Antibody variants against a small CPxCG-related zinc finger protein

Our target is the small CPxCG-related zinc finger protein from Halobacteria: MRCPNCGAPTVVFTIPEAVLDAMPETRPGAALCTRCLTVTPVDEPPDETPDWTAVHETFPTDDEAAATVGALLALVDSLALYRSEIEEIARHAESLGVDVMLVLDRLAADDGVDPHFDIDRRRAQLEQLLE

We start from this antibody Fv, with heavy chain (HC) and light chain (LC) each numbered sequentially: VH: QVQLVQSGAEVKKPGASVKVSCKASGYTFTDDIINWMRQAPGQGLEWMGWIKTYNGKKTYADKFQGRVTFTLDTSISTAYMELSRLRSDDTAVYYCARMDDTGDYDYFDYWGQGTLVTVSS VL: DVVMTQSPLSLPVTLGQPASISCRSSQSPLQSYGKVVVHWYLQKPGQSPQLLIYLNSNRASGVPDRFSGSGSGTDFTLKISRVEAEDVGVYYCMQVFLGRFTFGQGTKLEIK

A model of the two together, with the target as the first chain:
């Protein structure tokens, strides 16, 4: 599946049950672009665990942890609209052992990743939100 | 008091370039994003792109890609927009605007006064 | 690319009467997370645009409560409950999508 924004390959995943109620879109899956980080809803995600290293070589490899970060990336550019939902998803990722700020820093630093949003600004805002 | 003050009106011939300045004052020129818009006479607003004041990263609207360049001089809190290979349909008032940097909103809270650029043969 | 379509483009109004301006986004809610949000600007004659309404329905500082914004999905409305002479100008809706900003064509409000 190709990204509708930039044409790069995507990682297709199931949104974890634990965060599904926080998502404004109720479809069970999503596709995360490996280049621009655009996330689009998917009706029928495959059952198989995707290769999360296609996003970044140090991306979380535990499927629920990685998919929770994918759900976070779906909303983080809309922080003004989804503050409480973003906080809930980010704290769930932290409860699974993910250092969310480090993941964002690594994505921001990778020349192969060209985010569709201001990842540095949203990382700073998210850090304040989680304090 | 936050202000964005732009350079004065310009008259140019087709094929020339124009460079419009936007000087910021009344706040720290950091962690900010300056947007550029234009408005042809009797027409609507058109977004041209933005530049981040803290690192110089920028985005151009597709229509202007290859003709527009955004630059900064942070020592004088000034952003620049240069448009090259001017055509008569580039005649417009050009505006700079600051984004609200509270981090929750994507809208323009302060605008410059506008710079009329007239392109005539 | 997102297209924002305003209606009407010209709006002559009698002083004291209500006015209503529509804005429609071409962005499909089925292709993205997050809802579409719209901001409204007023450009008075001879002036730069100024923020009027943000995030669909919030009035910017100093904006009278006769202005209200509403909408959901892809359809948004700016209302003026009672038009005054100082409301003359061109009204623009705007949204951001994937780091890119799009204005509607503008609605020119005039007193008839």

Every structure and every effect on binding described here is a computer prediction rather than a measurement.

The first candidate changes HC Asp106 to Asn and LC Gln31 to Glu, and it scores about level with the start. The aspartate forms a salt bridge with target Arg122 but also sits near the like-charged target Asp77. Neutral asparagine gives up both the attraction and the repulsion, which may cancel. LC position 31 only grazes the target either way. The starting design remains the current lead.

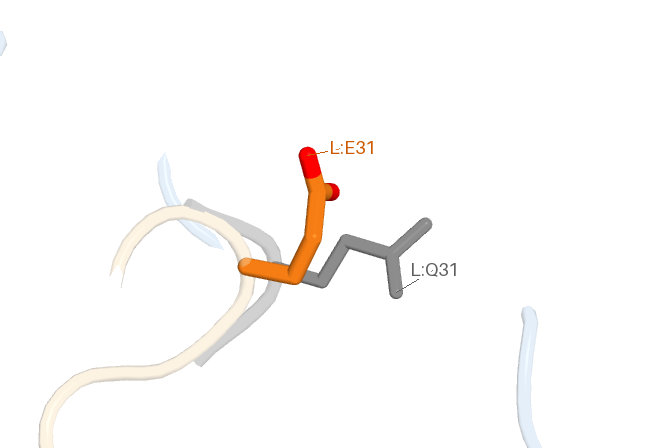
LC Gln31 to Glu has no target residue near enough to draw; close-ups show the old side chain in gray, the new in orange and target residues in blue. In every panel, a dashed line is a polar contact in that particular model; some don't hold up in repeat predictions, and the text doesn't count them.

Next, HC Tyr105 to Pro comes with LC Tyr33 to Phe, and the pair is predicted to improve binding. In the third HC loop, proline rests against target Ala80 and Leu81, where tyrosine made little contact. LC Phe33 loses the hydrogen bond to the backbone of target Gly29 but keeps its ring among target Ile15, Met23, Ala30, Val39, Pro41 and Ala74. Such a nonpolar pocket plausibly suits a ring without a hydroxyl, though either substitution could be responsible. Both go forward.

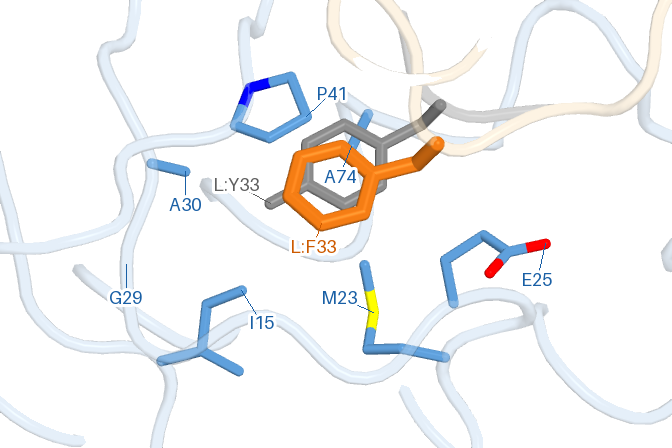
LC Tyr33 to Phe, among target Ile15, Met23, Glu25, Gly29, Ala30, Pro41 and Ala74.

Now take LC Gln31 to Gly with LC Lys35 to Asn. This candidate scores below the current lead. The backbone of LC Lys35 hydrogen-bonds to target Tyr82, and with asparagine that bond is gone. Position 31 stays peripheral, but glycine there might loosen the loop that presents LC Phe33. We keep neither substitution.

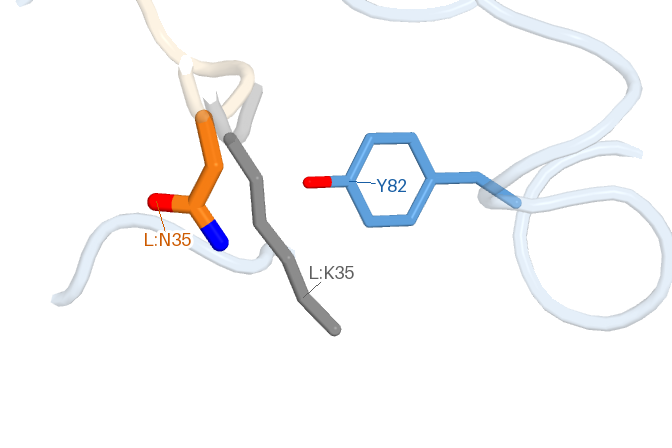
LC Lys35 to Asn, beside target Tyr82.

Changing HC Lys52 to Ser and HC Asp104 to Ile leaves predicted binding about the same. Serine replaces the salt bridge to target Asp118 with a hydrogen bond, while HC Tyr54 loses its own bond to that residue. Isoleucine lies against target Ser78 and Arg122, whereas the aspartate lay against target Ala80. It looks like an even trade, and the current lead stands.

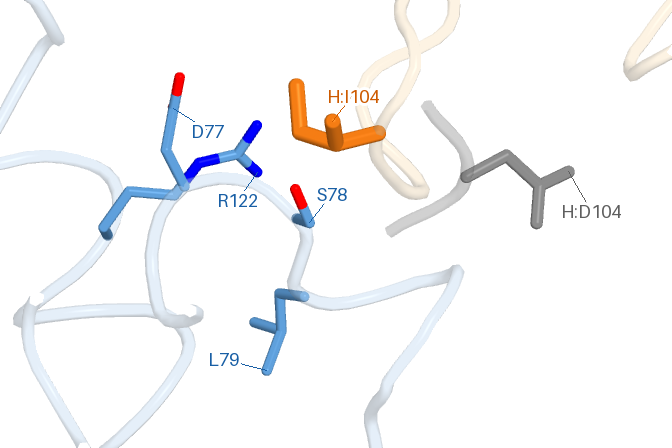
HC Asp104 to Ile, with the old binder overlaid on the new pose, near target Asp77, Ser78, Leu79 and Arg122.

A single substitution, LC Gly34 to Val, scores above the current lead. Glycine hardly reaches target Tyr82, but valine settles against both that residue and target Ser78. The HC contacts rearrange too: Asp101 gains a salt bridge to target Arg121, while HC Lys52 and Asp106 lose theirs. Here the credit belongs to valine, probably because its compact nonpolar side chain covers surface that glycine left open. We carry it forward.

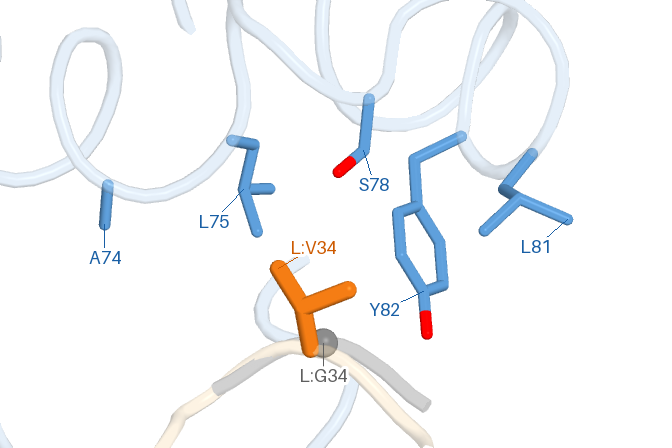
LC Gly34 to Val, with target Ala74, Leu75, Ser78, Leu81 and Tyr82.

HC Lys52 to Leu, also on its own, makes no appreciable difference to predicted binding. By now the lysine only skims target Phe117 and Asp118. Leucine makes fuller contact with Asp118, but offers nothing to its charge, and the bridge from HC Asp101 to target Arg121 disappears. We stay with lysine.

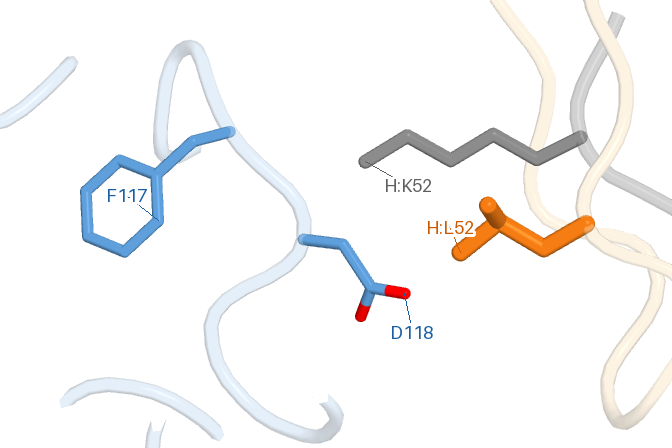
HC Lys52 to Leu, next to target Phe117 and Asp118.

The next candidate combines HC Met99 to Ala with LC Val37 to Tyr, and is predicted to improve binding. The local contacts do not explain why: neither residue at HC position 99 touches the target consistently, and tyrosine leans on target Leu81 as valine did. Elsewhere, salt bridges form from HC Lys52 to target Asp118 and from HC Asp101 to target Arg122, while that from HC Lys57 to target Asp114 is lost. Perhaps the loops settle differently. This becomes the current lead.

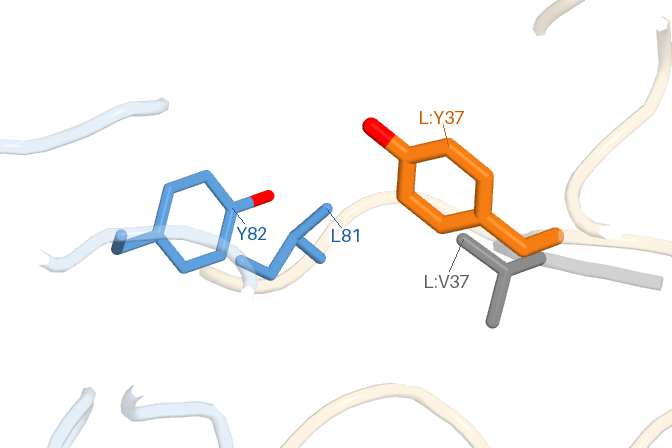
LC Val37 to Tyr, alongside target Leu81 and Tyr82.

With LC Ser32 to Asn and LC Val34 to Thr, the candidate scores far below the current lead. Threonine keeps valine's neighbors, reaches target Leu75 and hydrogen-bonds to target Ser78, while asparagine makes only glancing contact. But the antibody shifts on the target, and the salt bridges just gained to target Asp118 and Arg122 break. A local hydrogen bond, it seems, cannot make up for a disturbed overall fit. Both substitutions are dropped.

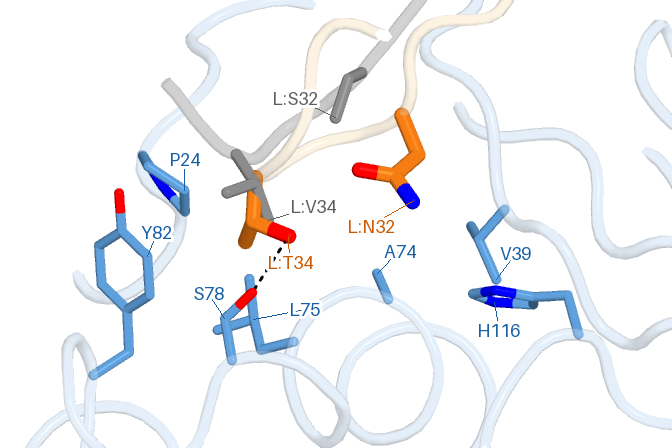
LC Val34 to Thr and LC Ser32 to Asn, with target residues including Val39, Leu75, Ser78, Tyr82 and His116.

HC Asp101 to Trp together with HC Asp104 to Ile is predicted to impair binding. HC Asp101, although close to the negative target Asp118, forms salt bridges with target Arg121 and Arg122. Tryptophan lies against target Asp118 and Arg121 but cannot pair charges, and HC Lys52 loses its bridge as well. Isoleucine's contact with target Ala80 apparently does not compensate, so the current lead is unchanged.

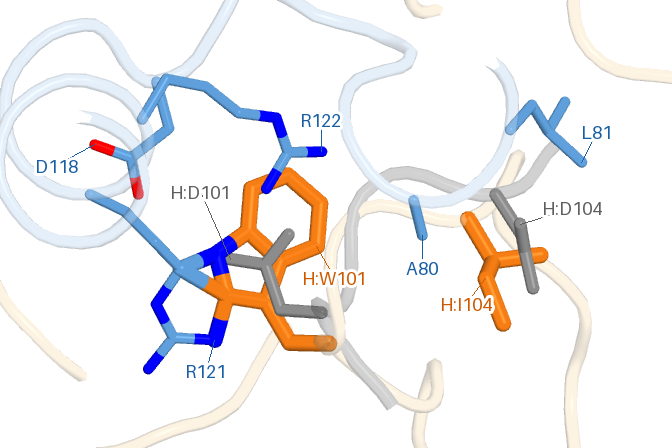
HC Asp101 to Trp and HC Asp104 to Ile, near target Ala80, Leu81, Asp118, Arg121 and Arg122.

Back on the light chain, LC Phe33 to Met with LC Tyr37 to Trp is predicted to impair binding severely. Methionine stays in the pocket but no longer engages target Ile15, Met23 or Arg27, suggesting that a flexible chain fills it less well than a ring. Tryptophan retains target Leu81 and adds a hydrogen bond to target Tyr82, yet HC Gly103 loses its backbone bond to target Leu79. We cannot divide the blame, and we keep neither.

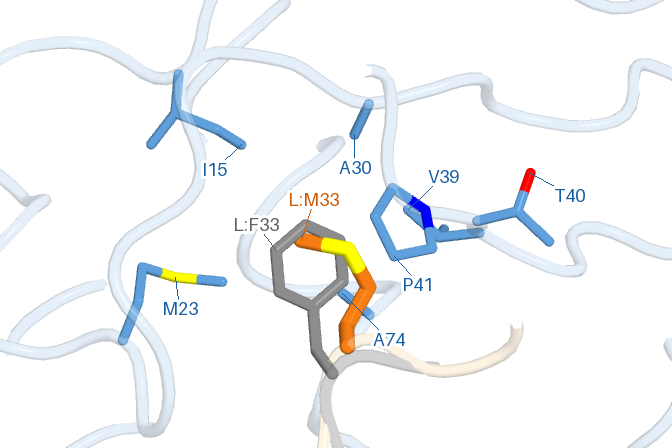
LC Phe33 to Met, among target Ile15, Met23, Ala30, Val39, Thr40, Pro41 and Ala74.

HC Lys52 to Ser returns, this time with HC Asp104 to Gly, and the candidate scores above the current lead. Serine gives up the salt bridge to target Asp118, and HC Lys57 moves against that residue. Glycine lightly brushes target Asp77 through Leu81, a longer stretch than the aspartate did. Since serine paired with isoleucine changed little, we might suspect that glycine lets the loop fit more closely, but that earlier comparison had a different background. Both substitutions are retained.

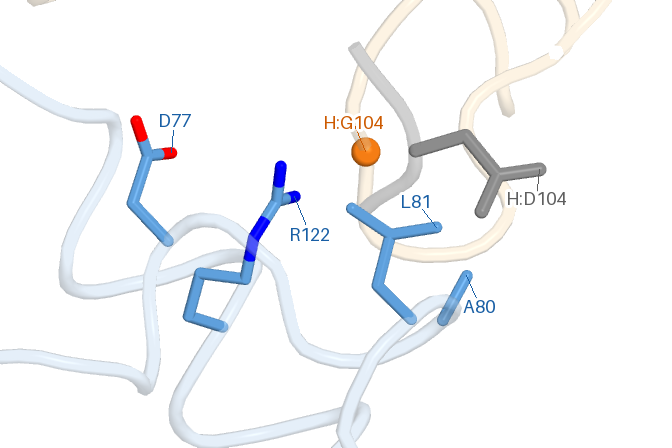
HC Asp104 to Gly, with target Asp77, Ala80, Leu81 and Arg122.

Then comes HC Gly103 to Leu with LC Tyr37 to Val, a combination predicted to improve binding. Leucine preserves the backbone hydrogen bond to target Leu79 and adds a side chain against target Leu79, Ala80 and Gln125. HC Ile33 and Trp50 also close on target Asp118. LC position 37, now back to its starting residue, still contacts target Leu81. Burial of the leucine is a plausible explanation, although it is not tested alone. This candidate takes over as the current lead.

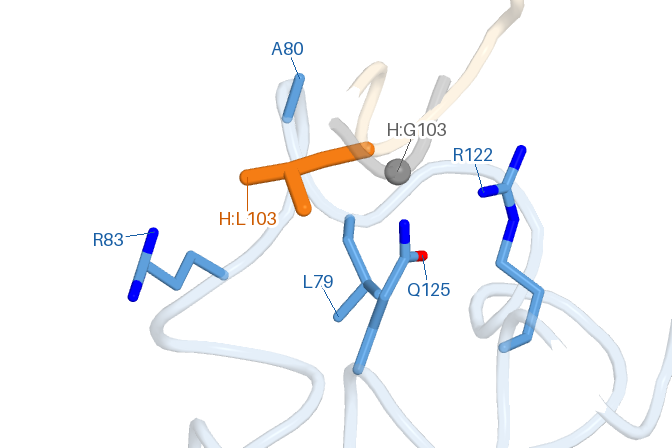
HC Gly103 to Leu, with target Leu79, Ala80, Arg83, Arg122 and Gln125.

Changing HC Asp31 to Ile and HC Gly104 to Leu gives a candidate that scores far below the current lead. Position 31 gains a backbone hydrogen bond to target Arg121. Leucine touches target Ala80, but the backbone bond that glycine made there is lost, and HC Ile33 and Trp50 come away from target Asp118. The added bulk may be propping the surfaces apart. We set both aside.

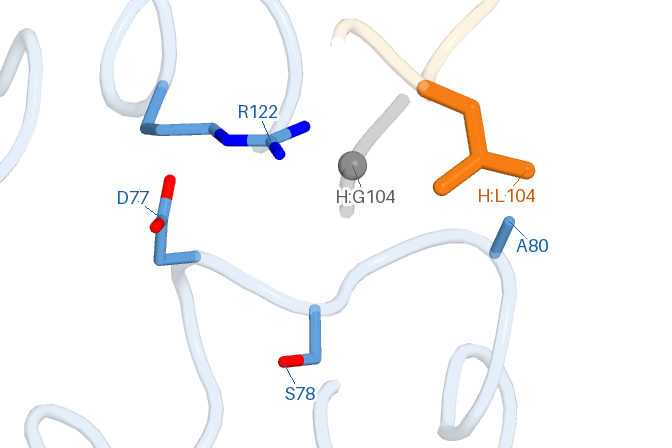
HC Gly104 to Leu, near target Asp77, Ser78, Ala80 and Arg122.

LC Leu55 to Asp with LC Gly99 to Ala is predicted to impair binding. Leucine sits at the edge of nonpolar target Ala80 and Leu81, and aspartate loses even that light contact. Alanine, like glycine, only grazes target His116, now with target Asp77 too. These small changes explain little directly, though across the interface HC Ile33 and Trp50 again let go of target Asp118. Neither is kept.

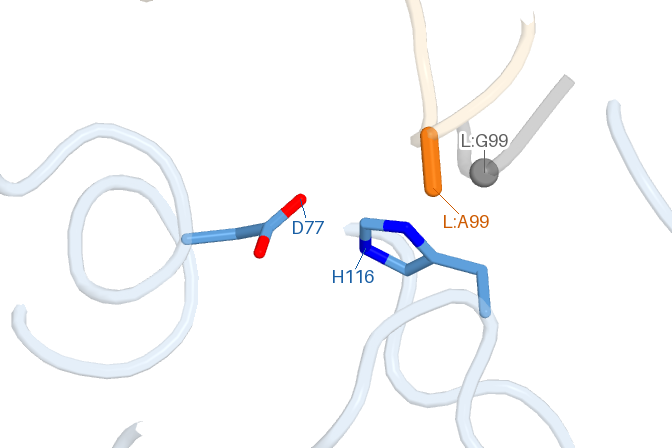
LC Gly99 to Ala, beside target Asp77 and His116.

HC Gly104 to Asp alone restores the starting residue, and it scores far below the current lead. Locally, aspartate looks attractive, with hydrogen bonds to the backbone of target Leu79 and Ala80 and a salt bridge to target Arg122. Yet HC Ile33 and Trp50 lose target Asp118, and HC Ala99 loses its backbone bond to target Arg121, just as in the candidate with leucine here. The likely reading is that this version of the loop needs glycine's small size or flexibility to seat its neighbors. Glycine stays.

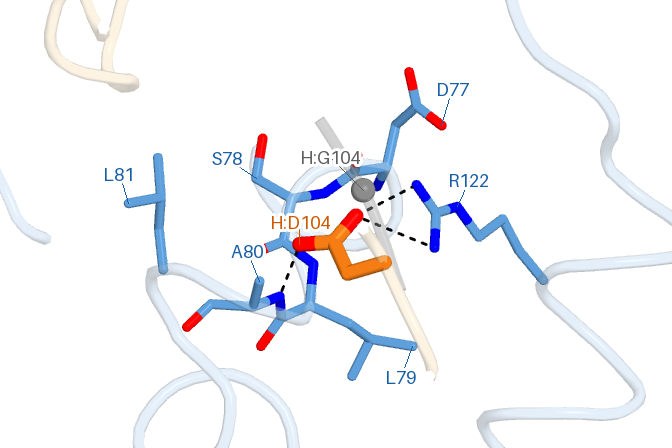
HC Gly104 to Asp, with target Asp77 through Leu81 and Arg122.

HC Asp101 to Ile with LC Ser32 to Tyr scores on a par with the current lead. In this background the aspartate only skirts target Arg121, which may be why it is now replaceable, and isoleucine is similarly peripheral. Tyrosine adds contact with target Thr40, while HC Ile33 loses contact with target Asp118. With no net gain, neither is adopted.

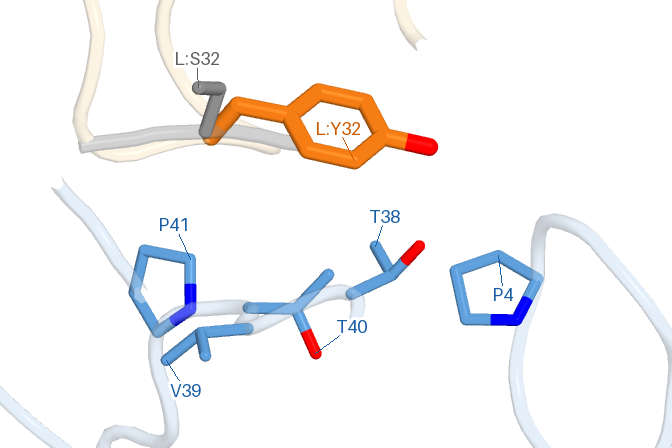
LC Ser32 to Tyr, near target Pro4, Thr38, Val39, Thr40 and Pro41.

The best design overall is therefore the candidate that introduced HC Leu103, and it scores far above the start, with a confidently predicted interface. On HC it carries Lys52 to Ser, Met99 to Ala, Gly103 to Leu, Asp104 to Gly and Tyr105 to Pro, and on LC, Tyr33 to Phe and Gly34 to Val.

Here is its sequence: VH: QVQLVQSGAEVKKPGASVKVSCKASGYTFTDDIINWMRQAPGQGLEWMGWISTYNGKKTYADKFQGRVTFTLDTSISTAYMELSRLRSDDTAVYYCARADDTLGPDYFDYWGQGTLVTVSS VL: DVVMTQSPLSLPVTLGQPASISCRSSQSPLQSFVKVVVHWYLQKPGQSPQLLIYLNSNRASGVPDRFSGSGSGTDFTLKISRVEAEDVGVYYCMQVFLGRFTFGQGTKLEIK

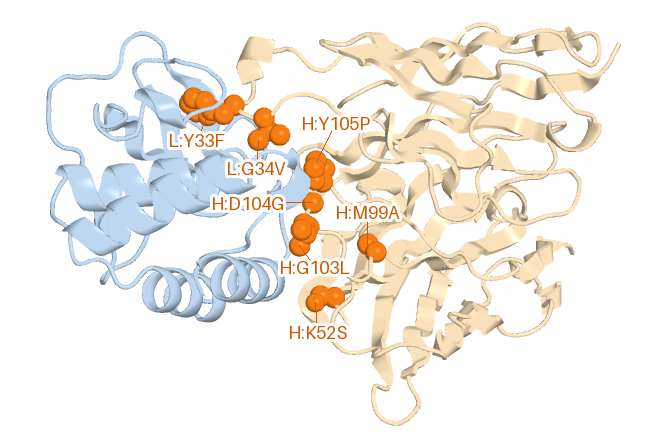
The whole final complex, with the target in pale blue, the binder in pale orange and side chains that differ from the start as orange spheres.

So what does this target want? On the light chain, the predictions favor an aromatic ring, LC Phe33, in the nonpolar pocket around target Ile15, Met23 and Val39. Beside it they favor a compact hydrophobic residue, LC Val34, against target Ser78 and Tyr82, with the LC Lys35 backbone bonded to that tyrosine and LC Val37 covering target Leu81.

On the heavy chain, they favor Leu103, Gly104 and Pro105 along target Ser78 to Leu81: nonpolar side chains flanking a glycine, with hydrogen bonds from backbone to backbone. The target's charged patch takes mostly polar partners. HC Thr102 and Asp106 engage target Arg121 and Arg122, HC Lys57 pairs with target Asp114, and HC Ser52 bonds to target Asp118, flanked by HC Ile33 and Trp50.

The clearest thing to avoid is replacing HC Gly104 in this loop. On the less certain evidence of paired substitutions, the predictions also disfavor methionine at LC position 33, a polar residue at LC position 34, and removing an acid while it bridges the target's arginines. Throughout, they favor an added contact only when the rest of the interface still fits.